User: What is this target, the AlkA N-terminal domain-containing protein from Pseudomonas aeruginosa, and where on it does the starting minibinder sit?
Target sequence: MSQPTSPLVLHLPYQSPWEWRQFHQHFALRLLAGVESLGDDHYARSFRANGRPAWFEVRPLAERQVLALSLSPSAHALAAELEARVRRMFDLDSDRAAI
Starting minibinder sequence: MSFEERLEEIFRKYPRLKKIAEKFAKKDPEKFKRIVEEAKRGVEEAKGIFPAENVILMVLQMRLEEIAEEEEDKKEIESLGREAGYDPEYFLDV

Co-folded model of the target and the binder:
């Protein structure tokens, strides 16, 4: 039986060149206070998940070259959809080395 | 600051929200208790990610909006949402 719920954490690799600052600057220009939170090393967004409050947080872990995606327990069932959204938001699927 | 102290601070800042919440708490005390526990859990889940005030407001706004019977209360909850950044136009629906 699972423990009381805790955040689900996914680690999403990124490939150089990839710079957190570019995304940080993008979000800082149009941050929706109240539903988004932006710090030097994280971005978070609240939302509604099937009528429940939810959020996700992304945090770059440069030493491991991954983006850590943390999902509130209310969002665990949406992990695939949120991962896909985060991959688009942070350009994780671009093969920049091939181009 | 404790969750209860944080909630009291929010009600001082948003007295019209307080009135709506008290009205519902009298009407259905057990459901109101569950809403408060949902907010408390949300604060713990978002620790280090969102300010506790943001989480509490989001939960209260969502649940009170669902149950509001009077148009004036609905308008006040919507206005609060816009002020606090929880305007439905900006919610991500997943």
């Amino acid at each position: 039986m699972s423990q009381p719920t805790s955040p689900l954490v996914l680690h999403l690799p990124y490939q150089s060149p990839w710079e957190w600052r570019q995304f940080h600057q993008h979000f800082a220009l149009r941050l929706l206070a109240g539903v988004e939170s932006l710090g030097d090393d994280h971005y978070a967004r609240s939302f509604r998940a099937n009528g429940r409050p939810a959020w996700f947080e992304v945090r770059p872990l440069a030493e491991r070259q991954v983006l850590a995606l943390s999902l509130s327990p209310s969002a665990h069932a949406l992990a695939a959809e949120l991962e896909a959204r985060v991959r688009r938001m942070f350009d994780l699927d671009s093969d920049r080395a091939a181009i | 600051m404790s969750f209860e102290e944080r909630l009291e601070e929010i009600f001082r800042k948003y007295p019209r929200l307080k009135k709506i919440a008290e009205k519902f708490a009298k009407k259905d005390p057990e459901k109101f208790k569950r809403i408060v526990e949902e907010a408390k859990r949300g604060v713990e889940e978002a620790k280090g990610i969102f300010p506790a005030e943001n989480v509490i407001l989001m939960v209260l706004q969502m649940r009170l909006e669902e149950i509001a019977e009077e148009e004036e209360d609905k308008k006040e909850i919507e206005s609060l949402g816009r002020e606090a950044g929880y305007d439905p136009e900006y919610f991500l629906d997943v």

Reply: AlkA proteins are known as DNA repair enzymes that remove alkylated bases, and the chain here may be only one domain of this one. The site is mostly strand surface, running from S37 to E57, flanked by loop residues such as L32, V35 and G51 and by helix residues P73, L82 and R85. It mixes greasy patches (F47, P53, W55) with positive charge (R45, R48, R52, R85). The minibinder covers it with helix 3, the loop after it, helix 4 and the C-terminal tail. Its F50 lies against the target's W55, its M62 and V59 meet P53, and its tail residue L92 reaches F47 and R85. All structures and outcomes discussed here are computed, and any effect on binding is a prediction that no experiment has measured.

User: Take F50 first, in the loop between helices 3 and 4. What does the F50L substitution do?

Reply: The mutant outperforms the starting design in silico, so it becomes the working design. F50 spreads over the target's E36, S37, A44, R45, S46 and W55, while L50 keeps only A44, S46 and W55. The binder also loses a backbone hydrogen bond from I49 to S37 and a contact between F91 and V35. Fewer contacts don't explain a gain; perhaps a smaller, flexible aliphatic side chain simply suits this greasy spot better than a bulky ring.

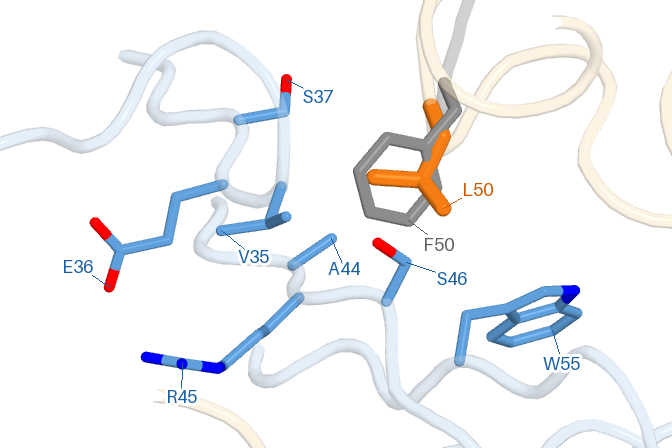
Close-up of F50L, with the old side chain in gray, the new one in orange and the target's V35, E36, S37, A44, R45, S46 and W55 in blue. Only one of the repeated predictions is pictured each time, with dashes for its possible hydrogen bonds; the text follows the consensus of the predictions, so the two can differ.

User: What if position 50 shrinks further, with L50V, while E66 on helix 4 becomes Q in the same mutant?

Reply: This pair underperforms in silico, and L50 and E66 stay. V50 still reaches the target's A44 and W55 but no longer S46, which may reflect its shorter side chain. E66 has only a marginal contact with the target's G51, and Q66 has no lasting one. M58 picks up F47, evidently without making up the difference. Because the two substitutions come together, neither can be blamed alone.

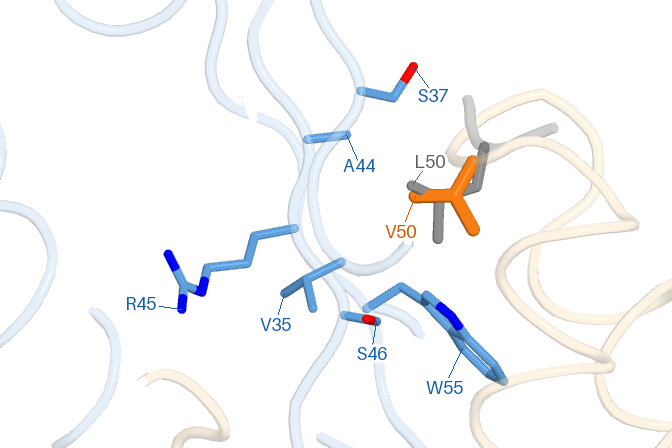
Close-up of L50V beside the target's V35, S37, A44, R45, S46 and W55.

User: V59 faces the target from helix 4. How does V59L fare?

Reply: Its predicted effect is strongly negative, so V59 remains. Both side chains touch the target's P53, and the only listed loss is the contact between the binder's E38 and that same proline. That is little to set against so large a drop. Leucine is bigger than valine, so crowding beside P53 is a plausible cause, but the contacts don't prove it.

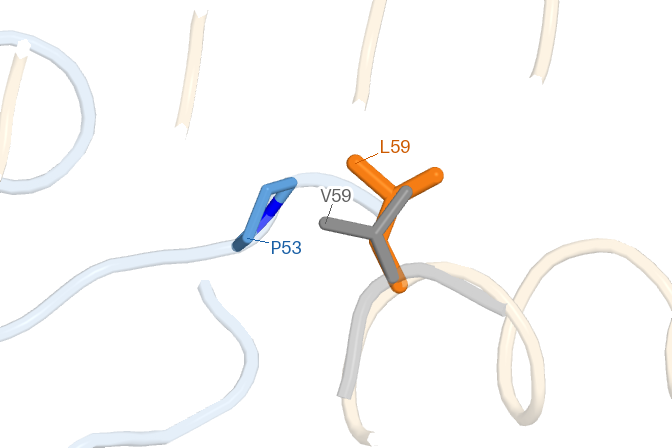
Close-up of V59L beside the target's P53.

User: Now a mutant with two substitutions, M62F on helix 4 and L92A in the C-terminal tail. What happens?

Reply: It is expected to reduce affinity by a wide margin, and the working design is unchanged. M62 touches the target's R48, G51, R52 and P53; F62 swaps G51 and R52 for F47. In the tail, L92 lies against F47, L82 and R85, whereas A92 keeps just a faint contact with R85. Y86 gains a hydrogen bond to S46 and F91 reaches F56, yet E38 loses P53 and L50 loses S46. The small alanine probably gives up much of the greasy contact made by L92, though the model can't separate its share from that of F62.

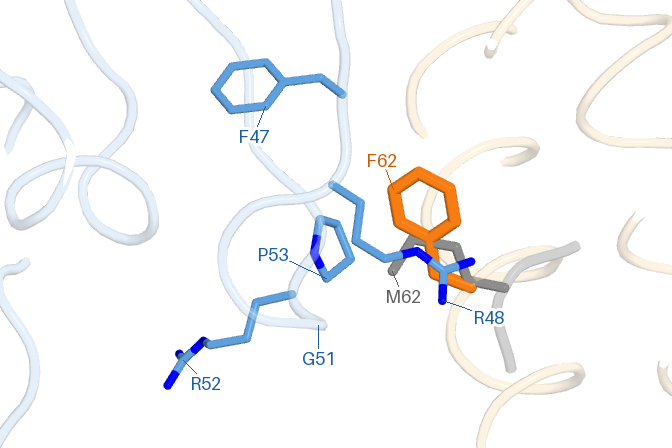
Close-up of M62F beside the target's F47, R48, G51, R52 and P53.

User: Y86 sits in the loop leading to the tail. What does Y86D do?

Reply: This mutant underperforms in silico, and Y86 is retained. Y86 rests against the target's V35 and forms a hydrogen bond with R48. D86 does neither: despite its negative charge, it makes no lasting contact with the arginine. The hydrogen bond from the N54 side chain to the backbone of A33 also disappears, while M58 gains F47. The likeliest reason is the loss of an aromatic side chain that offers both a greasy face and a polar group.

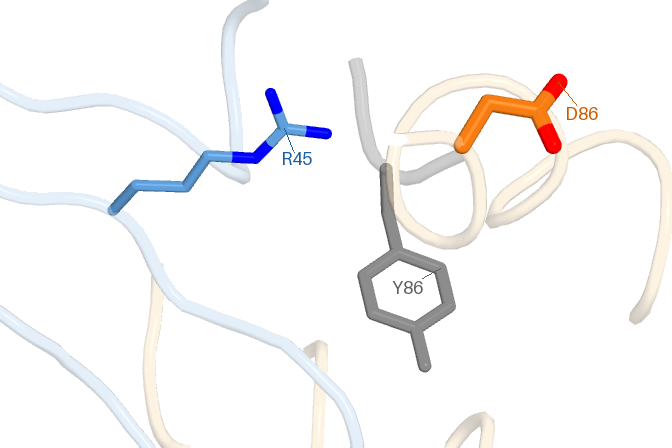
Close-up of Y86D, with the old binder laid onto the new pose and the target's R45 drawn.

User: Next come three substitutions at once: M62I and E66Q on helix 4, and Y86L in the loop. How does the combination do?

Reply: The predicted effect is positive, and all three are carried forward. I62 holds on to the target's R48 and P53 while giving up G51 and R52. Q66 now forms a side-chain hydrogen bond to the backbone of G51, a bond that R63 loses. L86 has only light contact with G34 and V35, and the hydrogen bond from Y86 to R48 is gone. Elsewhere, I49 regains its backbone hydrogen bond to S37, F91 touches V35 again and D93 meets R48, though L50 loses S46. A neutral, polar glutamine may suit the G51 backbone, but the gain belongs to the trio, not to any one member.

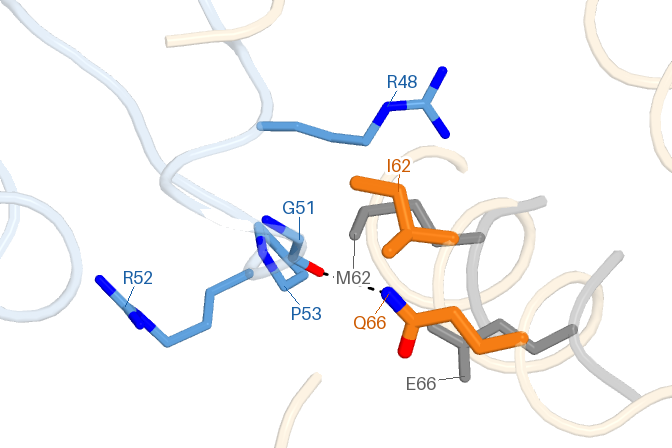
Close-up of M62I and E66Q beside the target's R48, G51, R52 and P53.

User: In the tail, what do Y90Q and D93W do together?

Reply: They are expected to reduce affinity, so Y90 and D93 stay. Y90 covers the target's L32 and makes a backbone hydrogen bond to R45; Q90 keeps only a slight contact with R45. D93 forms a salt bridge with R48, which W93 abandons for F56, L82 and R85. The tail also loses the backbone pairing between L92 and R48, and I49 loses its bond to S37. Tryptophan finds new neighbours but can't replace aspartate's negative charge, which may matter here, although Y90Q could share the blame.

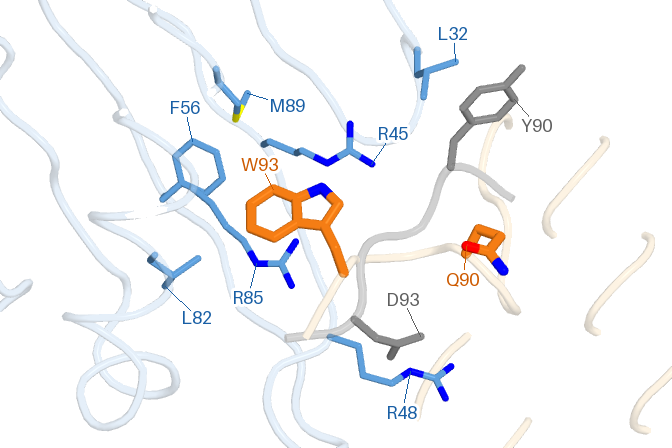
Close-up of D93W and Y90Q beside the target's L32, R45, R48, F56, L82, R85 and M89.

User: And D93A, on its own?

Reply: Here too the mutant does worse in the predictions, and D93 is kept. A93 makes no lasting contact with the target, so both the salt bridge to R48 and the contact around it vanish. F91 lets go of R48, L92 loses its backbone pairing with R48, and I49 loses its bond to S37; L50 does regain S46. With a single substitution, the drop can be assigned to position 93, and an uncharged side chain facing an arginine is a reasonable explanation.

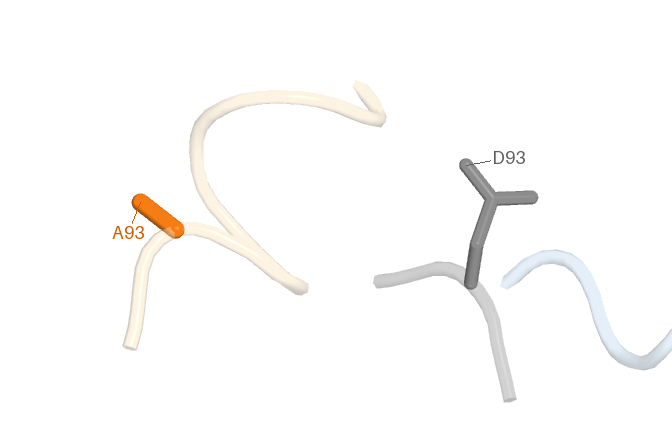
Close-up of D93A, with the old binder laid onto the new pose and no target residue close enough to be drawn.

User: What about G42I on helix 3 combined with A84V on helix 5?

Reply: This mutant outperforms the working design in silico and replaces it. G42 has no side chain to offer and no lasting contact, whereas I42 settles against the target's P53. A84 has a faint contact with G34 that V84 loses. Nearby, E45 gains contact and a hydrogen bond with W55, and L50 touches S46 once more. New greasy surface against a proline is a sensible reason for the gain, but A84V comes along with it, so the credit is not cleanly assigned.

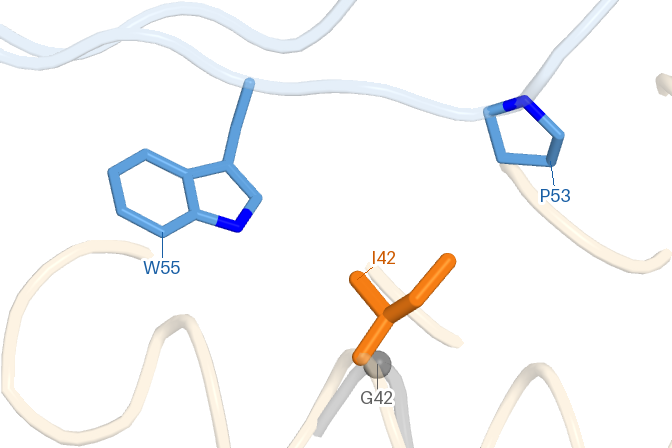
Close-up of G42I beside the target's P53 and W55.

User: How do A46G on helix 3 and M58L on helix 4 perform as a pair?

Reply: The pair underperforms in silico, leaving A46 and M58 in place. A46 lies against the target's W55, and G46 hardly reaches it. M58 sits firmly on S46 and P53; L58 spreads thinly over S46, F47, P53 and A54. R63 loses P53 and F91 loses F47, while L86 gains G34. Removing even alanine's small methyl group takes away greasy contact with the tryptophan, which may contribute, but the two effects can't be separated.

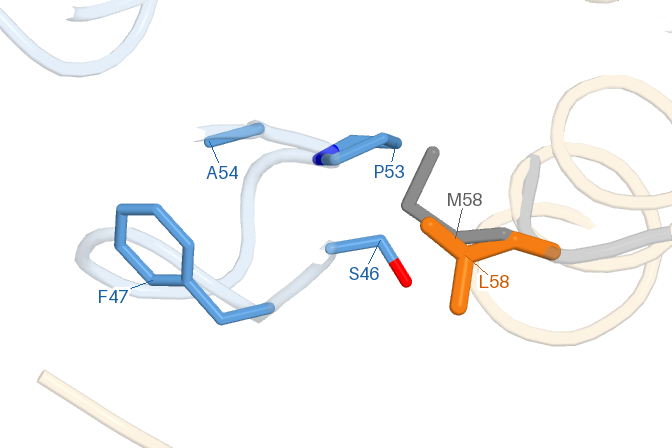
Close-up of M58L beside the target's S46, F47, P53 and A54.

User: G85 lies just before L86 in the loop. What does G85L do?

Reply: Its predicted effect is negative, and the glycine stays. G85 only grazes the target's G34 and V35, and L85 has no lasting contact at all. The damage shows elsewhere: R63 loses P53, while F91 and D93 both lose their contact with R48. Glycine allows backbone shapes that leucine resists, so a disturbed loop is possible, though the contacts alone can't show it.

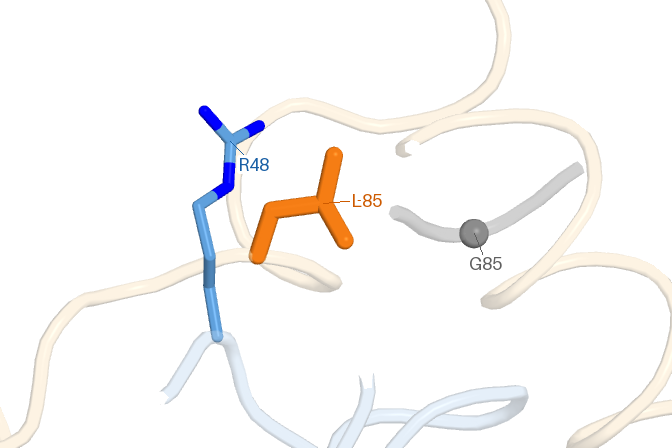
Close-up of G85L, with the old binder laid onto the new pose and the target's R48 drawn.

User: Position 50 again, this time L50P, together with I62V on helix 4?

Reply: That combination is predicted to be far worse, so L50 and I62 remain. L50 touches the target's A44, S46 and W55, and P50 keeps W55 alone. V62 preserves the contacts of I62 with R48 and P53. P51, M58 and L86 pick up S37, A54 and V35 respectively, to no apparent benefit. Proline is rigid and may fit this loop poorly, but the blame is formally shared with I62V.

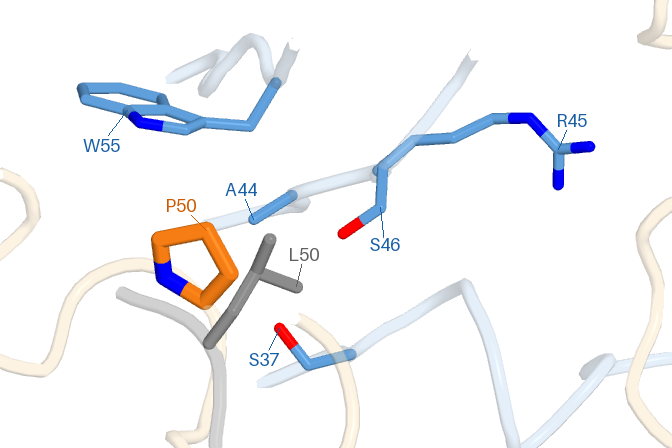
Close-up of L50P beside the target's S37, A44, R45, S46 and W55.

User: What follows from A46I, L50V and R63W in one mutant?

Reply: A large loss: the mutant falls far behind the working design in silico. The model can't place this binder on the target with any confidence, so its contacts can't be read. What is at stake is clear from the working design, where A46 lies against the target's W55, L50 covers A44, S46 and W55, and R63 rests on P53. All three side chains change in size, which may upset the fit, but no single culprit emerges.

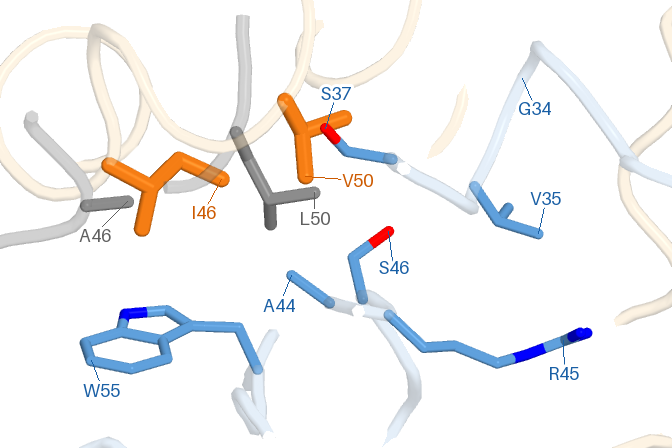
Close-up of L50V and A46I beside the target's G34, V35, S37, A44, R45, S46 and W55.

User: And R63 on helix 4, changed alone to A?

Reply: R63A is expected to reduce affinity, so the arginine stays. R63 rests against the target's P53, and A63 is too short to keep a lasting contact. L92 also loses R45, and the salt bridge between D93 and R48 disappears. The lost reach of the long arginine side chain is a likely reason, and the weakened tail may add to it.

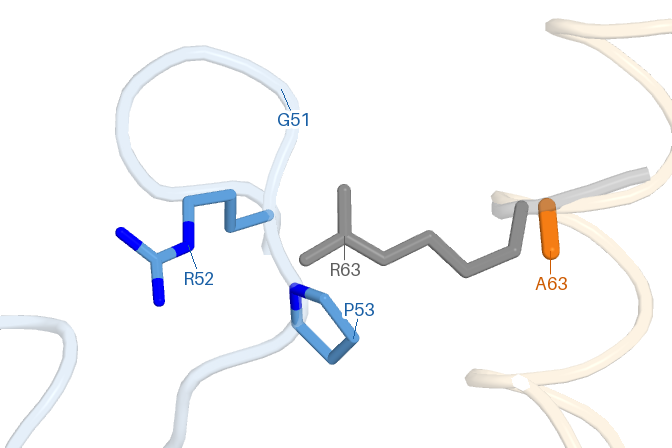
Close-up of R63A beside the target's G51, R52 and P53.

User: N54 is at the start of helix 4. Does N54R change anything?

Reply: Hardly: the mutant performs about the same in silico, and the working design keeps N54. The asparagine side chain hydrogen-bonds to the backbone of the target's A33 and touches G34. R54 also touches G34 and bonds to its backbone instead. Both side chains are polar and can hydrogen-bond, which fits the even result.

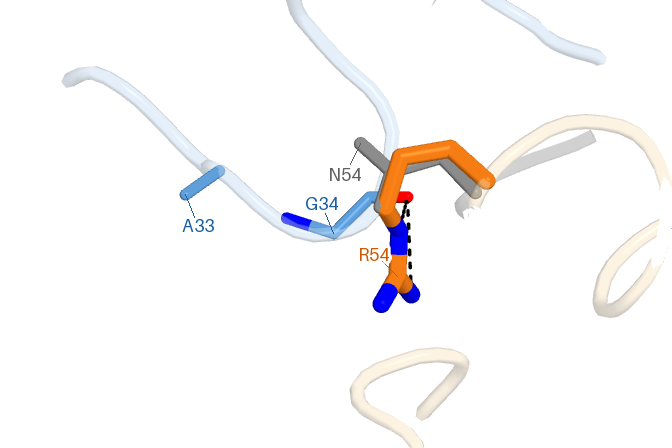
Close-up of N54R beside the target's A33 and G34.

User: How does a mutant with R63T, L86Y and D87G compare?

Reply: It underperforms by a wide margin in silico, and none of the three is adopted. T63 loses the contact with the target's P53, Y86 has no lasting contact where L86 has a light one, and position 87 has none before or after. E38 loses P53, F91 loses V35 and the D93 salt bridge to R48 breaks, outweighing new contacts from L50, N54 and I62. Threonine is shorter than arginine and uncharged, which may hurt as it does with alanine, but the trio hides each share.

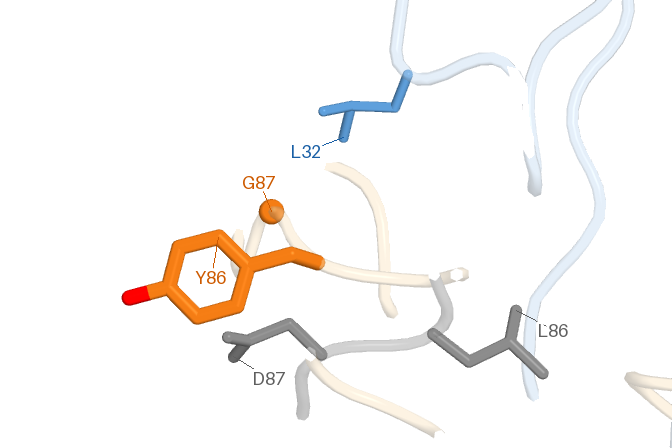
Close-up of L86Y and D87G, with the old binder laid onto the new pose and the target's L32 drawn.

User: Which design stands as the best, then?

Reply: It is the mutant that brings in G42I and A84V, on top of F50L, M62I, E66Q and Y86L. It is predicted to be far better than the starting design, with a confidently modelled interface.
Final minibinder sequence: MSFEERLEEIFRKYPRLKKIAEKFAKKDPEKFKRIVEEAKRIVEEAKGILPAENVILMVLQIRLEQIAEEEEDKKEIESLGREVGLDPEYFLDV

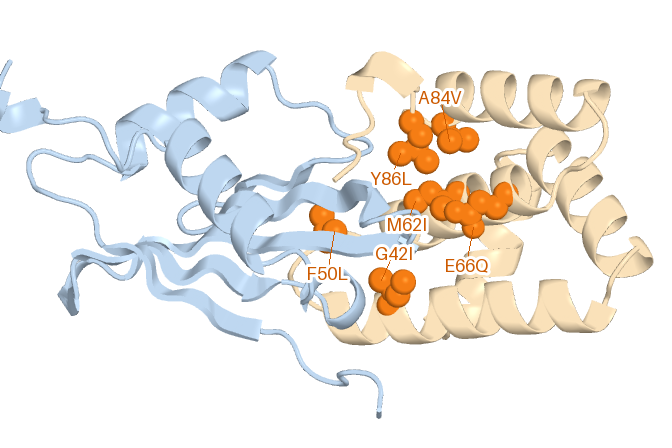
The whole final complex, with the target in pale blue, the binder in pale orange and the side chains that differ from the start as orange spheres.

User: What does this target want from a binder?

Reply: The predictions favor greasy side chains of the right size over the target's P53 and W55. At position 50, leucine beats phenylalanine directly; valine and proline appear only in losing combinations. V59 should not grow to leucine. I42 and I62 arrive in winning combinations, so they are good choices without separate proof, and A46 and M58 are best left alone for now.

Charge matters at the edges. D93 answers the target's R48, and losing it alone is costly. R63 should keep its long side chain, since alanine alone does worse. Q66 can bond to the G51 backbone, though its own value is never isolated. Position 54 accepts either asparagine or arginine.

In the tail, Y90 and L92 cover L32, F47 and R85, and the mutants that change them lose, always with a second substitution present. In the loop before it, keep G85 and avoid aspartate at 86, where leucine belongs to the best design. Above all, the predictions caution against judging by contact alone: V59L keeps its proline and still fares far worse.